A single arginine, set in a loop beside a lysine-rich helical face, marks the binding site on the target, a bacterial ferritin-like domain-containing protein. The binder is a helical miniprotein of 81 residues. All structures here are computed, and every binding outcome is inferred from them rather than measured.

Target sequence: MKKMKTLQDLFVEQLRDMYYAEKQMVKSLTKMVKKASSDKLKKSFEDHLSETEKQVERLEQVFEKLELTARGKTCHAMDGIIDEAKEIMNEDAEPSVLDAGLIAAAQKGEHYEIASYGTLRTYADMLGYKKISALLQETLDEEINTDKKLTKLAQTINQEAMETSGSSSSSGKSSSSKSSSGSSSSGSSSGSSSSSFGSR

Starting binder: GEERIEELIDQLNEDLDALEDRLDEIETEEQIAAVAARIRRIGRALIALARGEDDPARRRELRRLQRELGRLARVFAALVR

Predicted starting complex, target first:
């Protein structure tokens, strides 16, 4: 492990962490597009995949401006988020329930990126890298917007997951027979749904 | 079929990640030769898969992998100068 003595050293290490994370996100989004059932969700993941590919290139521009080779550093946080997404994609679940889970996984990634890019932008400002700070801010704004869009989409998809009929795959719970309330599906079952990415 | 193609793409993604990790560890001429061989092998595999691929999504994914290999090849070239 290399010694970090300065804010500059920390900034570079965190840029490499984020570069790795973005490349892993591209791979994860590619699979999530294929797994999503809702056309609106597929489109949202496709748009974000394209956006994330540009964000990888933008980080490469950042490295170029620093006169550094663009090389990643394993991001354990993103690896964990992606591992949880893989678990969801491998579940035997109703399509709308799977879609709800995919949104939850995606929003965890977005919030990690929002925190990370906010920090990186602040470091760049403090280090006097105005052009780099502007590039990092551009990505931060895009991640915030994606988070808001996912939150809005989640409202519909979580509702659909709530209204899953008593198909044979869900019969073990008996909640469908108890809940005669296929009609009460109007309740947005907030609380238990951590899938609300705030993307706009 | 299609599942087989996706497995090959997944393997190539793993190969590219491993290649990047090896670039950080190059110290010997034997390691230089091994990295050069891996770059060529991955390149041939990408060319082979890109031939005849008509699915737009897979073509885009393959182009992404080709760009990444090109980037890693340039990093490699800079390291061995």
């Amino acid at each position: 492990m290399k010694k970090m003595k300065t804010l500059q050293d920390l900034f570079v290490e965190q840029l490499r962490d984020m570069y790795y994370a973005e490349k892993q996100m591209v791979k994860s989004l590619t699979k999530m597009v294929k797994k999503a059932s809702s056309d609106k969700l597929k489109k949202s993941f496709e748009d974000h995949l394209s956006e994330t590919e540009k964000q990888v290139e933008r980080l490469e521009q950042v490295f170029e401006k620093l006169e550094l080779t663009a090389r990643g550093k394993t991001c354990h946080a993103m690896d964990g988020i992606i591992d949880e997404a893989k678990e969801i994609m491998n579940e035997d679940a109703e399509p709308s329930v799977l879609d709800a889970g995919l949104i939850a996984a995606a929003q965890k990634g977005e919030h990690y990126e929002i925190a990370s890019y906010g920090t990186l932008r602040t470091y760049a400002d403090m280090l006097g890298y105005k052009k780099i700070s502007a590039l990092l801010q551009e990505t931060l704004d895009e991640e915030i917007n994606t988070d808001k869009k996912l939150t809005k989409l989640a409202q519909t998809i979580n509702q659909e997951a709530m209204e899953t009929s008593g198909s044979s795959s869900s019969s073990g719970k008996s909640s469908s027979s108890k809940s005669s309330s296929g009609s009460s599906s109007s309740g947005s079952s907030s609380g238990s749904s951590s899938s609300s990415f705030g993307s706009r | 079929g299609e599942e087989r193609i996706e497995e090959l793409i997944d393997q190539l993604n793993e190969d590219l990640d491993a290649l990047e990790d090896r670039l950080d560890e190059i110290e010997t001429e034997e390691q230089i030769a091994a990295v050069a061989a891996r770059i060529r092998r991955i390149g041939r595999a990408l060319i082979a898969l890109a031939r005849g691929e008509d699915d737009p999504a897979r073509r885009r994914e393959l182009r992404r992998l080709q760009r990444e290999l090109g980037r890693l090849a340039r990093v490699f070239a800079a390291l061995v100068r």

The starting design, which is the first baseline, meets the target with its first and third helices, largely through salt bridges. Substitutions always refer to the binder.

## Trial 1: E20D

It seems that E20D is unfavorable to predicted binding. Binder Glu20 forms a salt bridge with target Lys23 and a hydrogen bond to the backbone of Gly72, whereas the variant has no reliable pose. Aspartate keeps the charge but is one methylene shorter, perhaps too short to reach both partners. Glu20 stays.

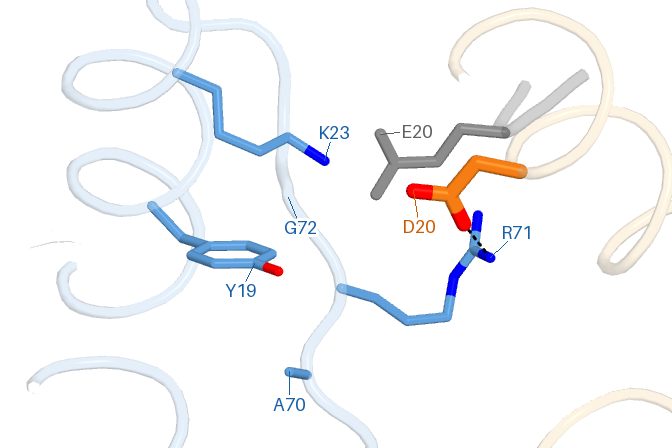
E20D near target Lys23 and Gly72, with the old side chain gray, the new one orange and target residues blue. The close-ups each come from a single predicted structure, whose polar contacts are dashed; the description keeps to bonds found in a majority of the models.

## Trial 2: R64F

Against the target, the R64F form is predicted to perform better than the baseline. Binder Arg64 rests on target Val26, while phenylalanine reaches Val26, Glu53 and Val56. The ring probably covers this valine patch better than a charged chain can. Binder Arg67 also comes to lie against target Glu57, and binder Arg58 nears the like charge of target Lys34. R64F is carried forward.

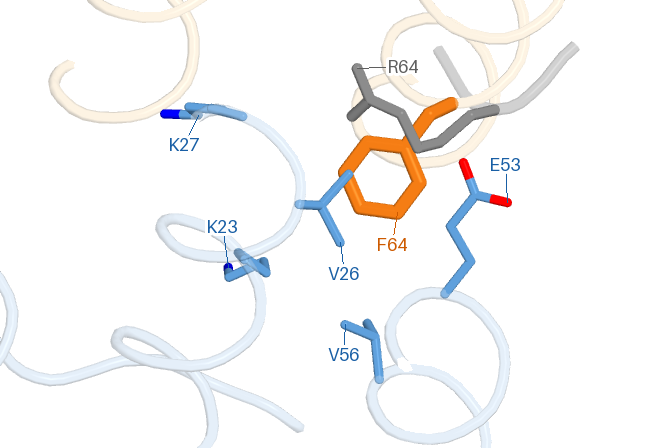
R64F with target Val26, Glu53 and Val56.

## Trial 3: N13D

Computed binding after N13D is worse than that of the baseline. Binder Asn13 lies against target Lys27, and aspartate keeps that contact while adding a salt bridge. The contacts do not explain the decline, and Asn13 is retained.

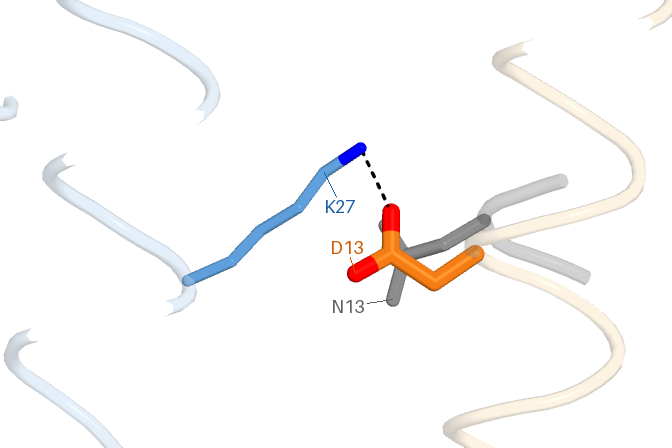
N13D beside target Lys27.

## Trial 4: N13Q and R58D

With N13Q and R58D, the binder is expected to hold the target more loosely. Replacing binder Arg58 should relieve repulsion from target Lys34, and glutamine lengthens the amide that meets target Lys27, yet the variant cannot be placed with confidence. Neither substitution can be singled out, and both are dropped.

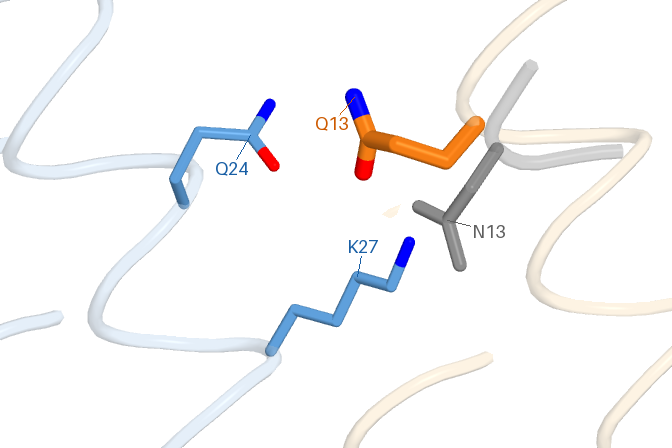
N13Q with target Gln24 and Lys27.

## Trial 5: D17T and E61Y

Owing to D17T and E61Y together, the modelled complex strengthens. Binder Thr17 gives up the aspartate's salt bridge to target Lys27. Binder Glu61 touches target Thr30, whereas tyrosine spreads across Val26, Lys27 and Thr30, plausibly burying more nonpolar surface. Among other shifts, binder Asn13 gains a hydrogen bond to target Gln24, and binder Asp55 pairs with target Lys34. The pair enters the baseline, with their separate contributions unresolved.

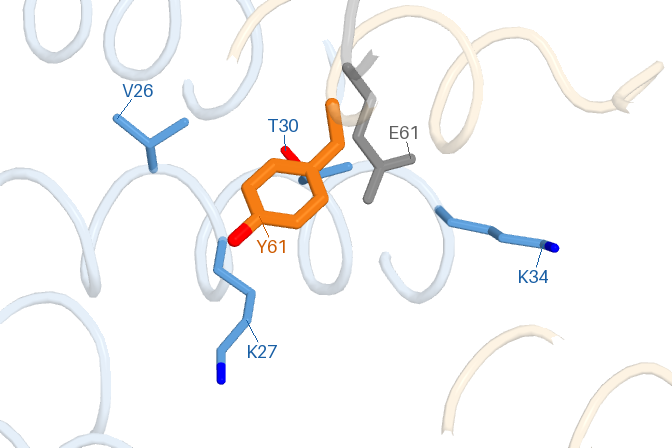
E61Y with target Val26, Lys27 and Thr30.

## Trial 6: F64L and E68R

F64L and E68R, when placed in the baseline, appear strongly unfavorable to predicted binding. Binder Phe64 now covers target Lys23, Val26 and Val56, and binder Glu68 forms a salt bridge with Lys23. The variant has no dependable pose. A smaller hydrophobe, a positive charge facing the lysine, or both could be responsible. The baseline stands.

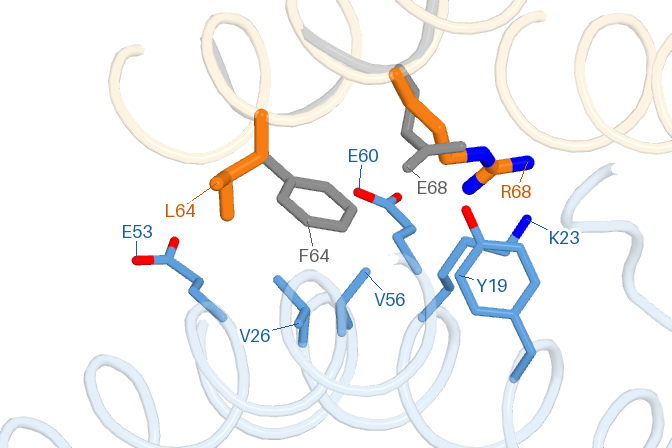
F64L and E68R laid onto the earlier design's pose, near target Lys23, Val26 and Val56.

## Trial 7: A57L

The A57L form performs better than the baseline in the prediction. Binder Ala57 only grazes target Thr30, while leucine settles against Val33 and Lys34, probably using the hydrocarbon stem of the lysine as a nonpolar surface. Binder Arg60 also gains a hydrogen bond to target Ser50. A57L is adopted.

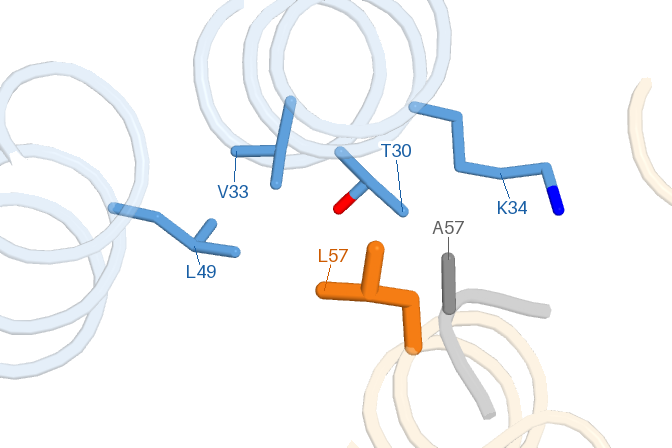
A57L with target Thr30, Val33 and Lys34.

## Trial 8: D21R

Predicted binding after D21R is on par with that of the baseline. Binder Asp21 has no persistent partner, and arginine reaches target Thr74 with a hydrogen bond. A peripheral bond like this may offer little over hydrogen bonding to water. The substitution is not kept.

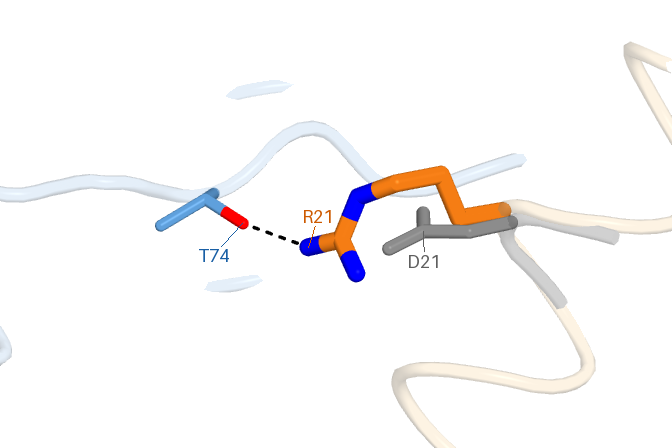
D21R beside target Thr74.

## Trial 9: E6K and L57G

With E6K and L57G, the binder is predicted to bind far more loosely, and its placement becomes uncertain. Binder Glu6 only brushes target Lys34, but a lysine here would bring like charges together. Glycine removes the packing of binder Leu57 on target Val33 and Lys34 and tends to destabilize helices. Either could contribute, and both are discarded.

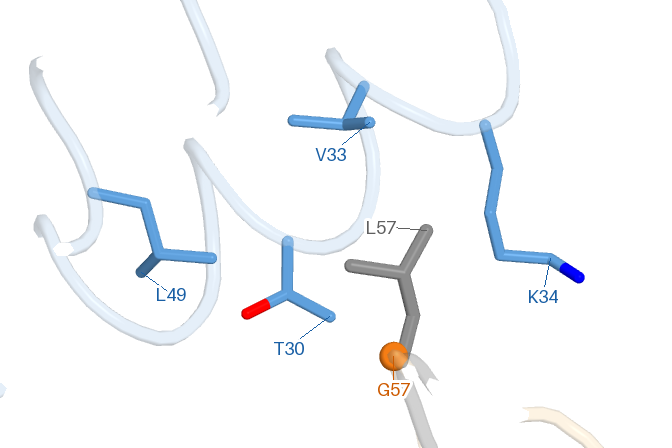
L57G laid onto the earlier design's pose, near target Val33 and Lys34.

## Trial 10: R58W and R71D

Owing to R58W and R71D, the computed complex weakens. Binder Arg71 packs and hydrogen-bonds with target Tyr19, pairs with Glu60 and bonds to the backbone of Ala70. In the variant the pose changes, and neither new residue holds a contact. Losing this network may outweigh any relief from removing binder Arg58 near target Lys34, although the effects are not separated. Both arginines stay.

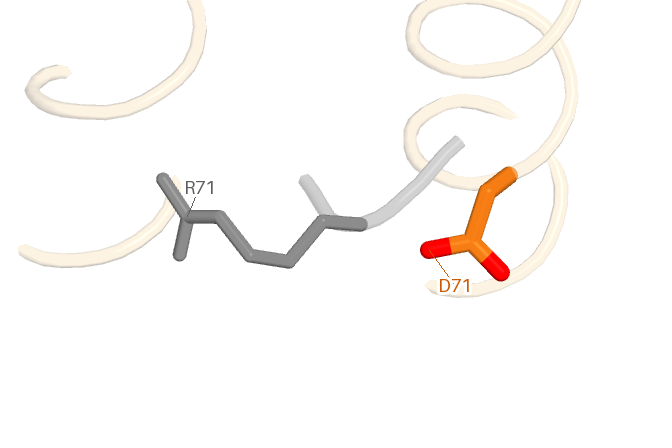
R71D with the old binder laid onto the new pose, where no target residue is close enough to be drawn.

## Trial 11: V75A

V75A seems inconsequential for predicted binding. Binder Val75 rests on Thr69 in the target loop, and alanine loses that contact, which suggests that it contributes little. The baseline keeps valine.

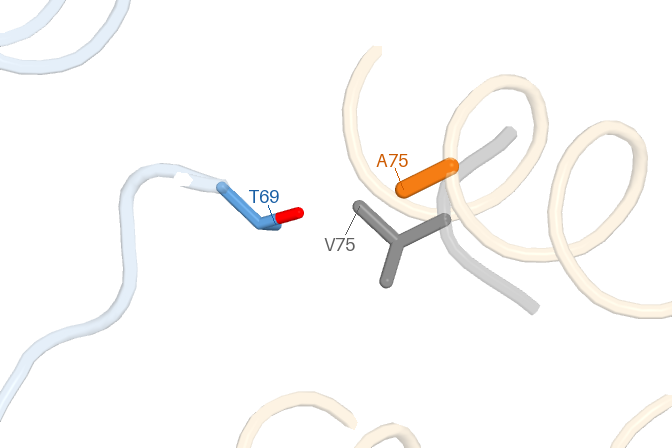
V75A beside target Thr69.

## Trial 12: Y61Q

Against the target, the Y61Q form is predicted to perform far worse than the baseline. Binder Tyr61 covers target Val26 and Lys27, whereas glutamine meets only Thr30. The bond from binder Asn13 to target Gln24 also disappears, and a new salt bridge from binder Glu6 to target Lys34 does not compensate. This single substitution isolates the value of tyrosine, most likely its broad ring. Tyr61 is retained.

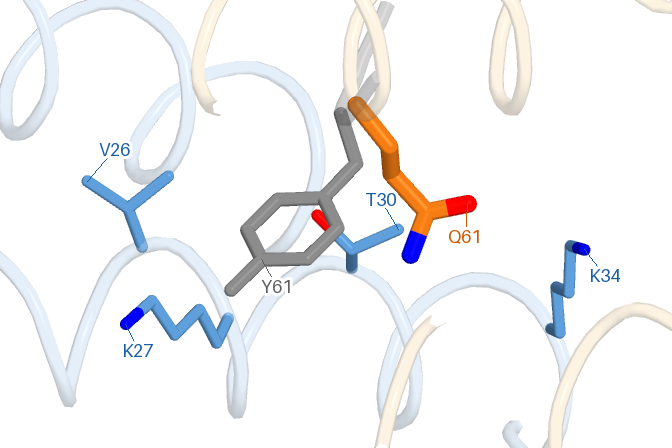
Y61Q with target Val26, Lys27 and Thr30.

## Trial 13: E2N and E6F

Modelled binding after E2N and E6F is worse than that of the baseline. Binder position 2 skims target Lys34 with either side chain, while position 6 goes from a marginal contact to packing on target Thr30, Lys31 and Lys34. The added packing does not explain the result, though removing two acids near lysines may play a part. Neither substitution is kept.

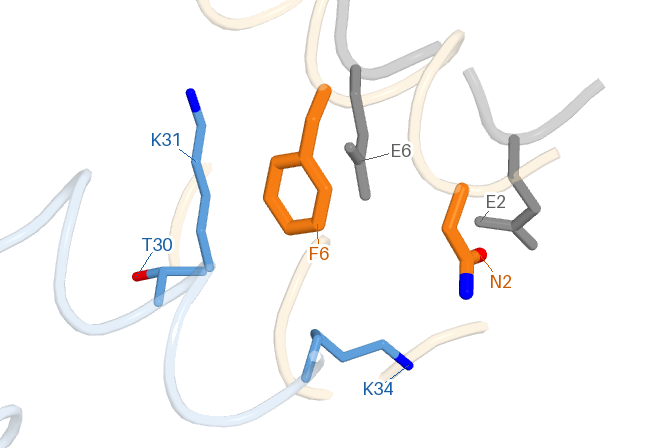
E6F and E2N near target Thr30, Lys31 and Lys34.

## Trial 14: L57A and Y61E

Once L57A and Y61E restore two starting residues, the binder is expected to bind much more loosely. Binder Ala57 no longer reaches target Val33 or Lys34, and binder Glu61 trades target Val26 and Lys27 for Thr30. Binder Asn13 and Asp55 also lose their polar links. The result agrees with trials 7 and 12, and the baseline is unchanged.

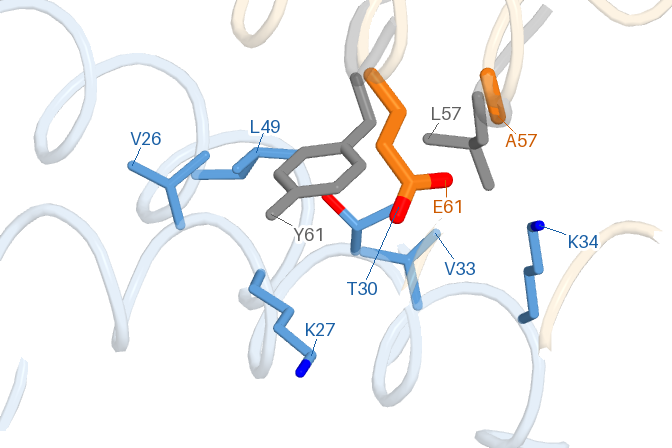
Y61E and L57A with target Val26, Lys27, Thr30, Val33 and Lys34.

## Trial 15: D55R

Owing to D55R, the predicted complex weakens sharply. Asp55, in a binder loop, forms a salt bridge with target Lys34, and the arginine variant yields no trustworthy pose. Charge reversal probably turns attraction into repulsion, with binder Arg58 already near the same lysine. Asp55 stays.

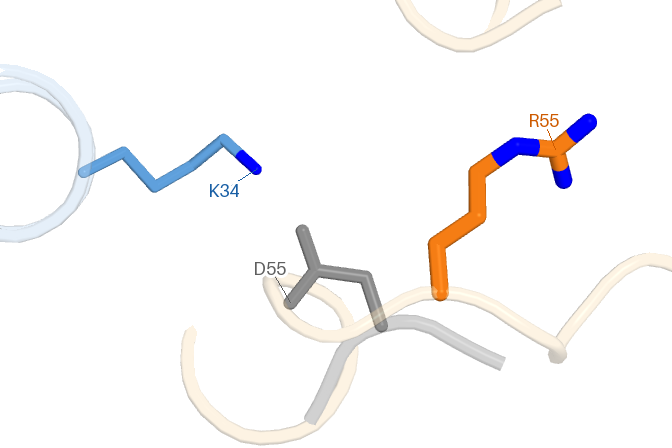
D55R laid onto the earlier design's pose, beside target Lys34.

## Trial 16: E20R and D24E

It seems that E20R and D24E together are highly unfavorable to computed binding. Binder Glu24 preserves the aspartate's packing and salt bridge with target Arg71. Binder Arg20, however, loses the glutamate's contacts with target Lys23, Arg71 and Gly72 and places a positive charge near Lys23. E20R is therefore the likelier cause, though it is not tested alone. The pair is rejected.

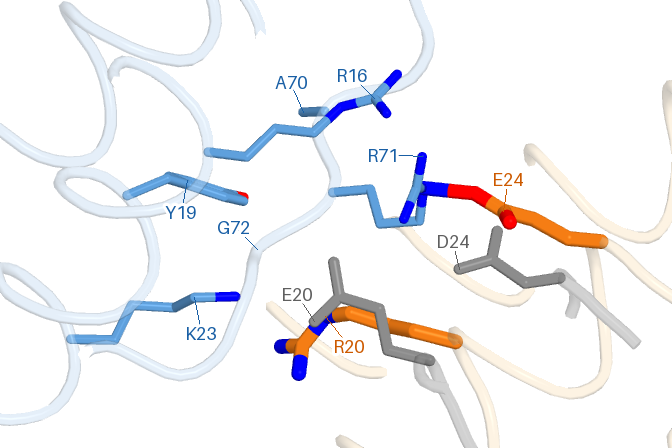
E20R and D24E with target Lys23, Arg71 and Gly72.

## Trial 17: L79Q

The L79Q form is predicted to perform on a par with the baseline. Neither leucine nor glutamine at this binder position makes lasting contact with the target, consistent with the lack of effect. Leu79 is retained.

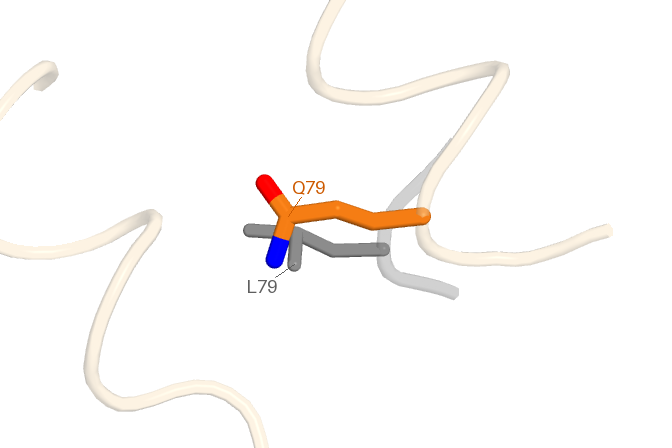
L79Q, with no target residue close enough to be drawn.

## What the predictions favor

The best design is the baseline from trial 7. It carries D17T, A57L, E61Y and R64F and is predicted to bind far better than the start, with a confidently modelled interface.

Final binder: GEERIEELIDQLNEDLTALEDRLDEIETEEQIAAVAARIRRIGRALIALARGEDDPLRRRYLRFLQRELGRLARVFAALVR

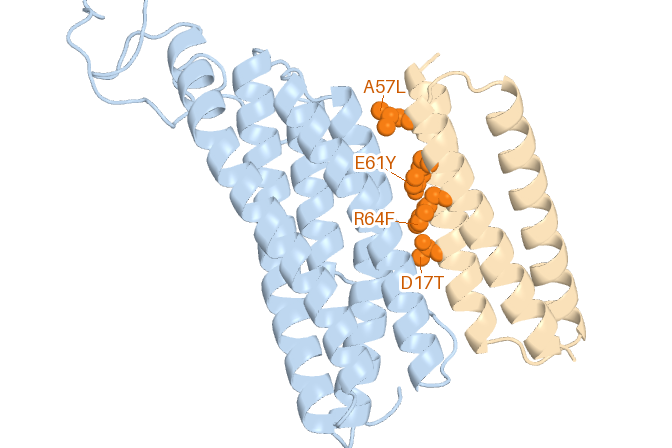
The final complex, with the target pale blue, the binder pale orange and side chains that differ from the start as orange spheres.

The predictions favor large, mostly nonpolar side chains along the binder's third helix: leucine at 57 against target Val33 and Lys34, tyrosine at 61 over Val26 and Lys27, and phenylalanine at 64 over Lys23, Val26 and Val56.

Around this core they favor complementary charges. Binder Asp55 pairs with target Lys34, and binder position 20 prefers glutamate to the shorter aspartate for target Lys23 and the Gly72 backbone. Less direct evidence supports binder Glu68 facing target Lys23 and binder Arg71 at target Tyr19 and Glu60. Binder positions 21, 75 and 79 tolerate the substitutions tried.

The changes to avoid are shrinking the nonpolar core, replacing binder Tyr61 with a flexible polar residue, and turning the acids that face target lysines into bases. Extra contacts alone do not ensure better predicted binding, as the added salt bridge at binder position 13 shows.